# Side-chain replacements in a minibinder against SecB

The target was SecB, a preprotein translocase subunit from Bacteroidota. Its binding site comprised a long β-strand and a neighboring stretch of loop, short helix and strand near the C-terminus.

Target sequence: MDKIGFTLDKINTEQFAIIESSFDDCNEEFGLEASLRFGVNSENKAVISFVKFQFEQNETPFLIIEASCEFTIDKNFWNNFSKKETIIIPKGFLAHLAMITTGTTRGILHSKTDNTKFNEFLLPTINISEMINEDGEFEK

Starting minibinder, 64 residues: GERLLRKKIFYFIDNDGRIHKVIHRFYVVETPDGEKHYFFEYSISYNLRKGVTEIILKRYEEEN

Co-folded model of the target and the binder:
Amino acid sequence: MDKIGFTLDKINTEQFAIIESSFDDCNEEFGLEASLRFGVNSENKAVISFVKFQFEQNETPFLIIEASCEFTIDKNFWNNFSKKETIIIPKGFLAHLAMITTGTTRGILHSKTDNTKFNEFLLPTINISEMINEDGEFEK
Amino acid sequence: GERLLRKKIFYFIDNDGRIHKVIHRFYVVETPDGEKHYFFEYSISYNLRKGVTEIILKRYEEEN
């Protein structure tokens, strides 16, 4: 497989919150909302991948983590993605970036919850690429 | 301000046989200075018990 050349240039923690009053330790069930989000920065030839996990009980969040990874794309591949009015990013590449970002988010959550009772909330492994079903088309 | 441009719903089945709705959104955010930023998003919700470490999704229904 010819690899798309890219560099992970920036990691940000976009959100982190513990809302302890919304957490019932006696309840063994909880909701998990998971989101993958992508944007582009055409000036920097970059794709930004976001992963968010929100843990809830009684439709109220008690633990929120969102992280982002900014990936600068090699000029030759970026030029191939860039069309006259749009930028089209292959779905397999988006899946790859999302997997990297998910791992980054897992590590951040683990570190941020160290020495708290919320450290037990590890992000489950999810075959996240299955959700991405089309190429990302972004207007210039 | 956020403006939704396209929304799709499709479904996945997990390794316990439960069906989950995935919401796919394409949207634009206009910043106060008037710049537009486009986003491509997928989201899913689960009901879990403590101790679940793995979720395996398979496509259940093709688009819409």

The binder's third strand paired with the target's long strand, while its other strands met the C-terminal stretch. All structures and effects on binding were computed, not measured. Each candidate was made from the best design so far, the incumbent, and ranked against it.

## The central strand and its flanks

The F26W candidate was predicted to bind about as well as the incumbent. On binder strand 2, Phe26 had only grazed target Glu137, whereas the larger tryptophan rested against target Glu134. The new contact brought no evident advantage and was not kept.

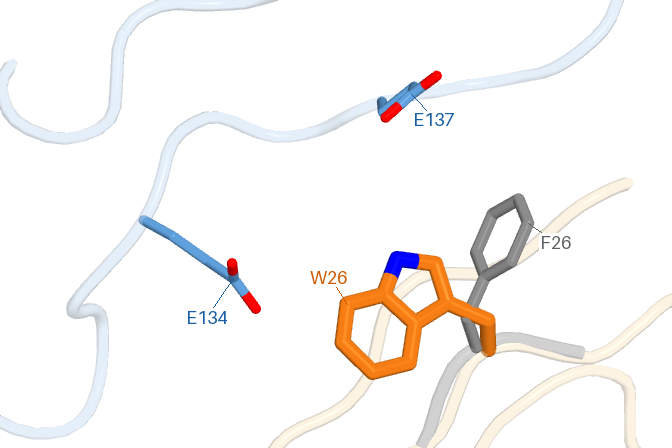
F26W beside target Glu134 and Glu137, with the old side chain gray, the new one orange and target residues blue. Throughout, dashed lines are the polar contacts of just the one model drawn; the discussion ignores those that don't recur across predictions.

With F26P and F40T together, predicted binding was severely compromised. Binder Phe40, on strand 3, had shared a backbone hydrogen bond with target Phe38 and lain against a patch including target Leu94, Gly136 and Phe138. The candidate could not be placed reliably. Proline may have disrupted strand 2, or threonine may have been too small and polar for that patch.

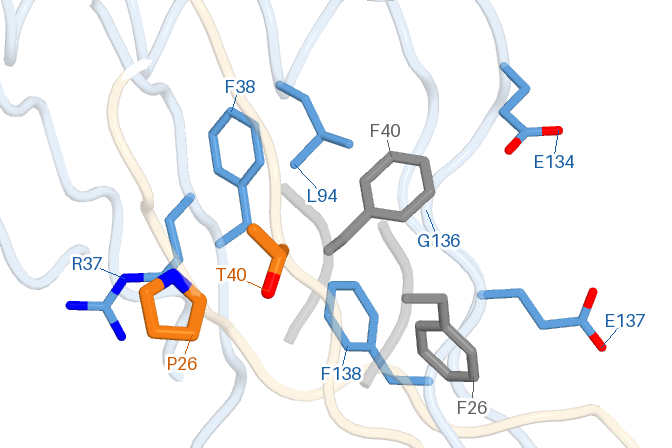
F40T and F26P laid onto the earlier pose, with target Arg37, Phe38, Leu94, Glu134, Gly136, Glu137 and Phe138.

For predicted binding, E54D was neutral. Glutamate and the shorter aspartate both only skimmed target Pro124 and Thr125 from binder strand 4, so the acid's length seemed unimportant. The starting design remained the incumbent.

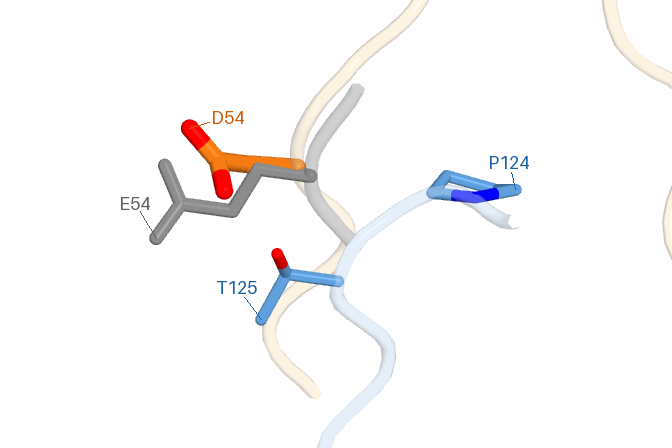
E54D near target Pro124 and Thr125.

Applied to the incumbent, F39L disfavored modelled binding. Binder Phe39, on strand 3, had covered target Arg37, Gly39 and Phe50, while leucine met only target Phe38, and neighboring contacts shifted. A flat aromatic ring probably suited the surface above the target's glycine better than a branched chain did.

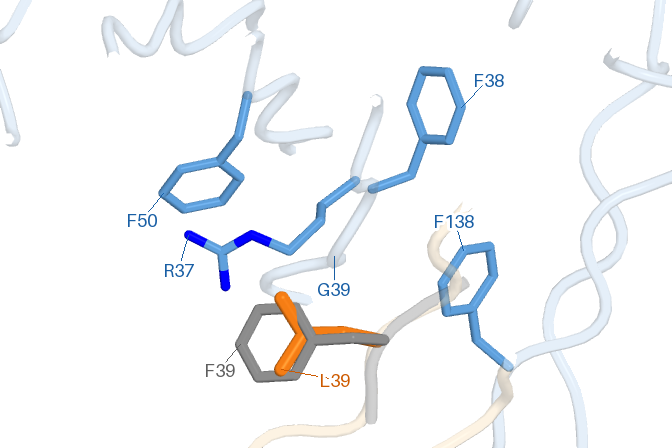
F39L with target Arg37, Phe38, Gly39, Phe50 and Phe138.

After F40P and V52I, the complex was expected to form far less readily. No dependable binding arrangement emerged. Val52, in a binder loop, had scarcely reached target Pro124, making proline the likelier cause, though it was not tested alone. Proline lacks an amide hydrogen and would probably disturb the backbone pairing with target Phe38.

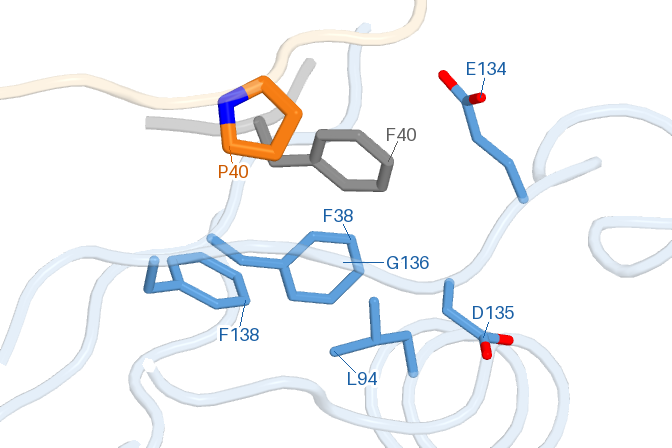
F40P with target Phe38, Leu94, Glu134, Asp135, Gly136 and Phe138.

## Opposite target Arg37

The candidate carrying R6K and E41M was predicted to bind far less avidly than the incumbent. Binder Arg6, on strand 1, had formed a salt bridge with target Glu134, and binder Glu41, on strand 3, had lain against target Arg37. Lysine preserved one charge while methionine removed the other, but the resulting structure was too uncertain to show which mattered.

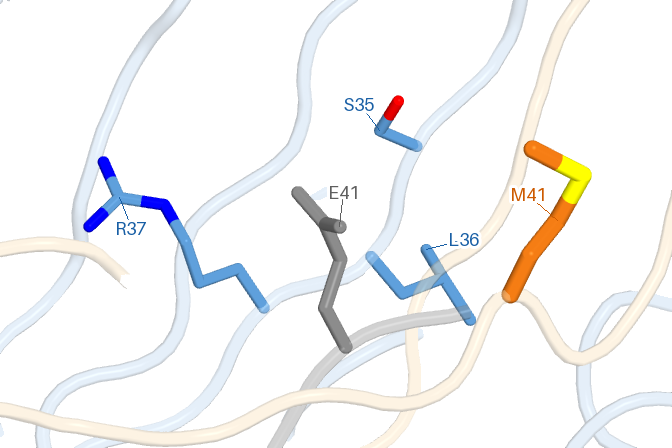
E41M laid onto the earlier pose, with target Ser35, Leu36 and Arg37.

With E41W and K50Y, computed binding was badly compromised. From its loop, binder Lys50 had made a salt bridge to target Asp25 and a backbone hydrogen bond to target Glu28. Each replacement put a bulky, neutral ring where a charge had complemented the target, which may explain why no credible complex emerged.

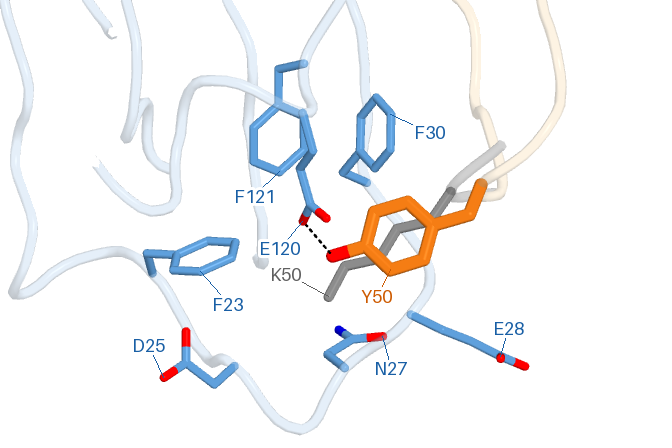
K50Y with target Phe23, Asp25, Asn27, Glu28, Phe30, Glu120 and Phe121.

E41H alone was strongly detrimental to predicted binding. Histidine lost the contact with target Arg37 and merely brushed target Glu33, Ser35 and Leu36, while binder Phe40 and Tyr42 also lost contacts. This suggested that the glutamate's negative charge beside the arginine was important, and that its loss could also account for the two preceding outcomes.

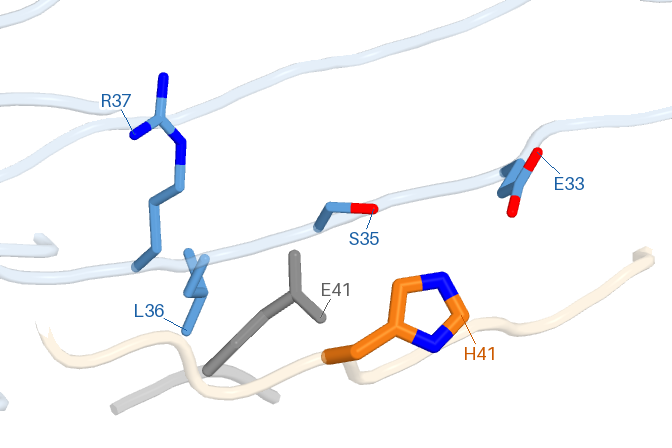
E41H with target Glu33, Ser35, Leu36 and Arg37.

Applied together, E41T and E54R heavily disfavored modelled binding, and the binder's placement became uncertain. Threonine generally suits β-strands but offered target Arg37 no opposite charge. Losing binder Glu41 was again a plausible cause, although the charge reversal at lightly engaged binder position 54 may have contributed.

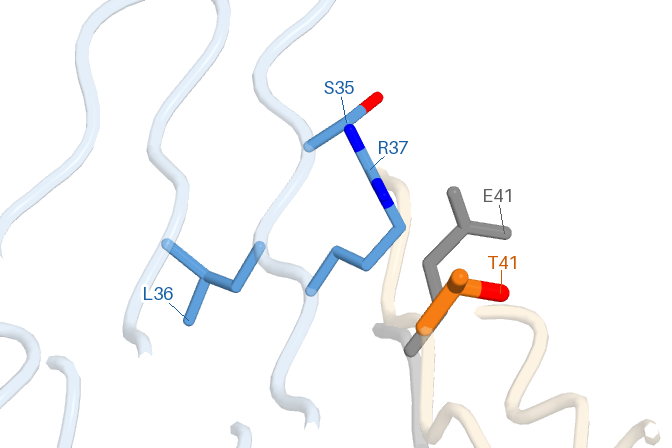
E41T with target Ser35, Leu36 and Arg37.

## The edges of the interface

After L48Q, the complex was expected to form less readily. Binder Leu48, near the end of strand 3, had nestled against target Phe30 and Leu32. Glutamine kept the backbone bond and contact with Phe30 but lost Leu32, and binder Tyr42 lost its hydrogen bonds to target Asn133. A polar amide was probably a poor match for this hydrophobic patch.

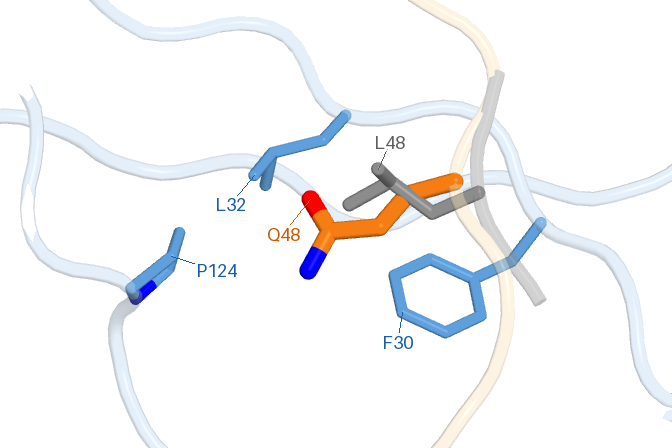
L48Q with target Phe30, Leu32 and Pro124.

The Y27D and L57N candidate was predicted to bind much less avidly than the incumbent. Binder Tyr27 had lightly touched target Arg37, and binder Leu57 had made a backbone hydrogen bond to target Asn127. No trustworthy structure showed what replaced these contacts. Aspartate and asparagine are both poor strand formers, so binder strand 2 or 4 may have been destabilized.

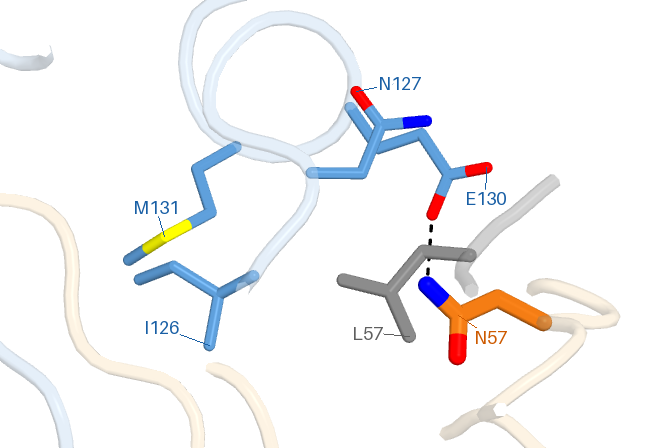
L57N with target Ile126, Asn127, Glu130 and Met131.

With Y38F, predicted binding was essentially untouched. The ring on binder strand 3 still leaned on target Glu139 but no longer hydrogen-bonded to it, suggesting that the hydroxyl was dispensable. The starting design was still the incumbent.

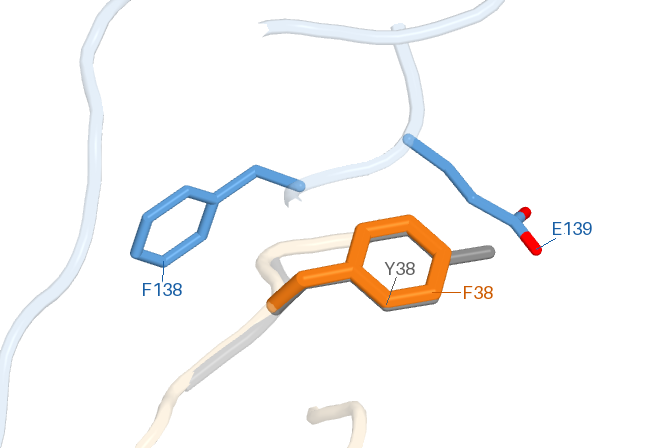
Y38F beside target Phe138 and Glu139.

## The sheet against the target's C-terminal stretch

For predicted binding, F40I with R59P was beneficial, and this candidate became the incumbent. Binder Ile40 kept the backbone bond to target Phe38 and touched a smaller patch than phenylalanine had, comprising target Gly136 and Phe138. On binder strand 4, a glancing contact from Arg59 to target Asn133 gave way to an equally faint one from Pro59 to target Glu130.

Nearby, binder Tyr27 settled against target Arg37, and binder Tyr42 traded its hydrogen bonds to target Asn133 for contact with target Phe38. Isoleucine, more hydrophobic than threonine and far better suited to strands than proline, may have helped seat the sheet. Neither replacement was tested alone, so the credit belonged to the pair.

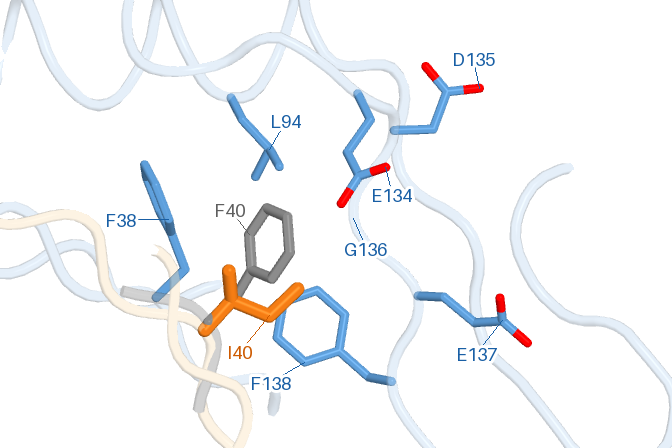
F40I with target Phe38, Leu94 and Glu134 through Phe138.

Applied to the new incumbent, Y46F favored modelled binding and was also carried forward. Binder Tyr46, on strand 3, had offered only a backbone bond to target Leu32. Phenylalanine kept it and also pressed against target Leu32 and Ile126, while binder Phe10 and Phe12 gained contact with target Met131. Removing the hydroxyl probably let the ring settle between nonpolar side chains without burying a polar group.

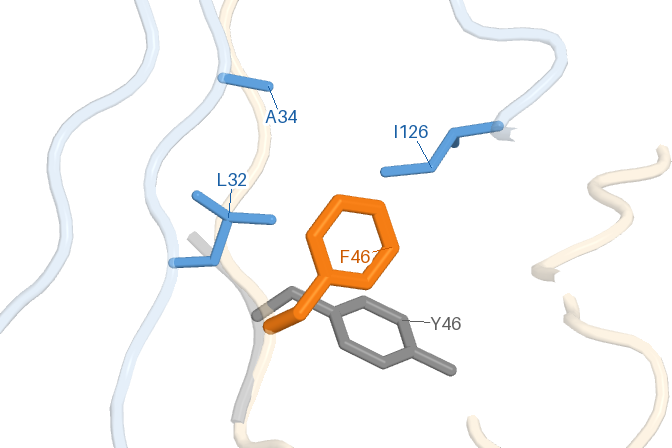
Y46F with target Leu32, Ala34 and Ile126.

After S43T, the complex was expected to form about as readily as before. Binder Ser43 had touched target Ser35; threonine hydrogen-bonded to it and reached target Glu33. These added contacts did not translate into a better ranking, and serine stayed.

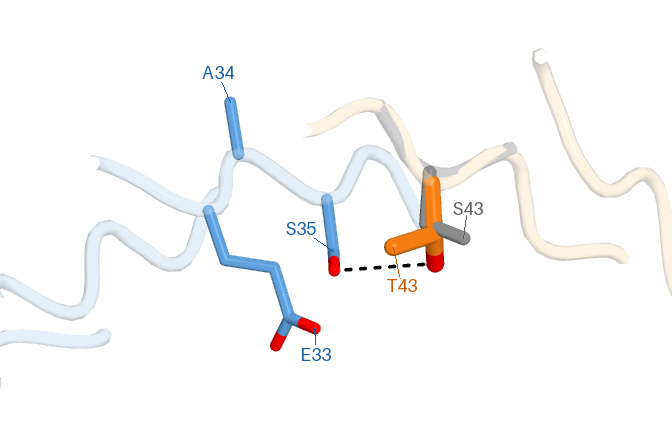
S43T with target Glu33, Ala34 and Ser35.

The H24L and I44Y candidate was predicted to bind about as well as the incumbent. On binder strand 2, Leu24 still touched target Glu134 but lacked histidine's hydrogen bond. Binder Tyr44 retained isoleucine's backbone bond to target Ala34 and contact with target Met131, and spread over target Ala34, Ser35, Leu36 and Ile126. A gain may have offset a loss, or both replacements may have been neutral; neither was kept.

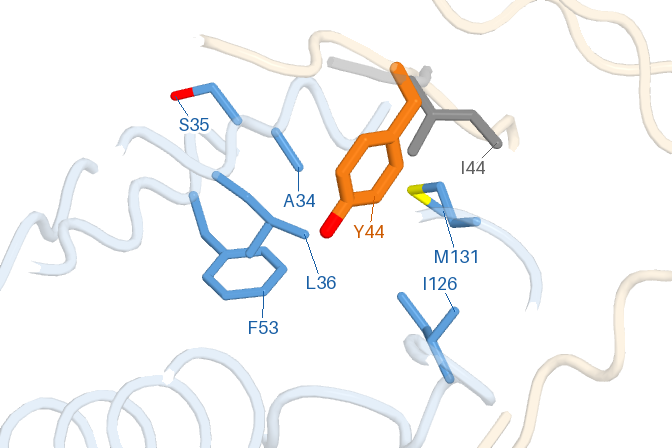
I44Y with target Ala34, Ser35, Leu36, Phe53, Ile126 and Met131.

When E54D was made in this incumbent, predicted binding was again unaffected. Either acid made only marginal contact with target Pro124 and Thr125, and the binder kept its glutamate.

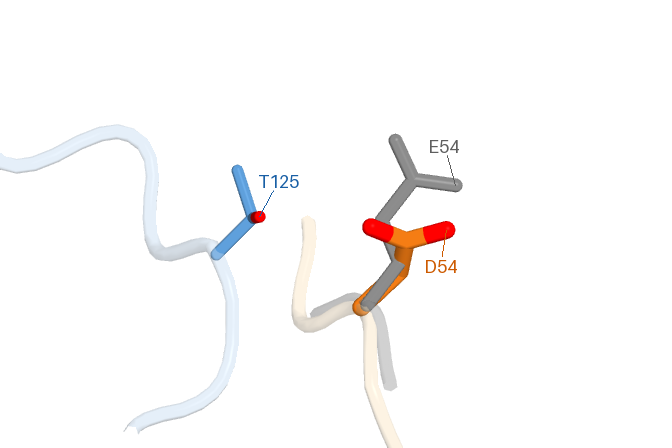
E54D beside target Thr125.

## The whole interface

The best design overall carried F40I, R59P and Y46F. It ranked far above the start in predicted binding, and its interface was modelled with confidence.

Final sequence: GERLLRKKIFYFIDNDGRIHKVIHRFYVVETPDGEKHYFIEYSISFNLRKGVTEIILKPYEEEN

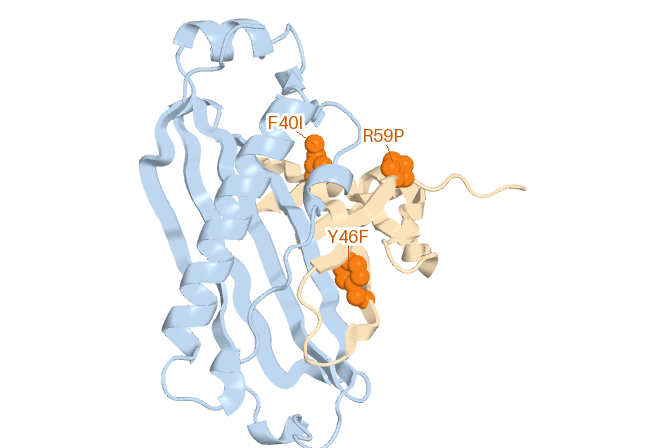
The final complex, with the target pale blue, the binder pale orange and side chains differing from the start as orange spheres.

The predictions favored a binder whose third strand paired with the target's backbone from Phe30 to Phe38 and covered the adjacent hydrophobic surface. On the binder, that meant an aromatic ring at position 39, phenylalanine over tyrosine at 46, nonpolar leucine at 48, and isoleucine at 40 together with Pro59. The clearest polar preference was for binder Glu41 opposite target Arg37. Salt bridges from binder Lys8 and Lys50 to target Glu134 and Asp25 persisted, though their contributions were not isolated.

Conservative replacements at binder positions 26, 38, 43 and 54 made little predicted difference. The predictions disfavored giving up Glu41, replacing the ring at 39 with leucine or making 48 polar. With less certainty, since these edits came in pairs, they also argued against proline at 26 or 40 and short polar side chains at 27, 40 or 57.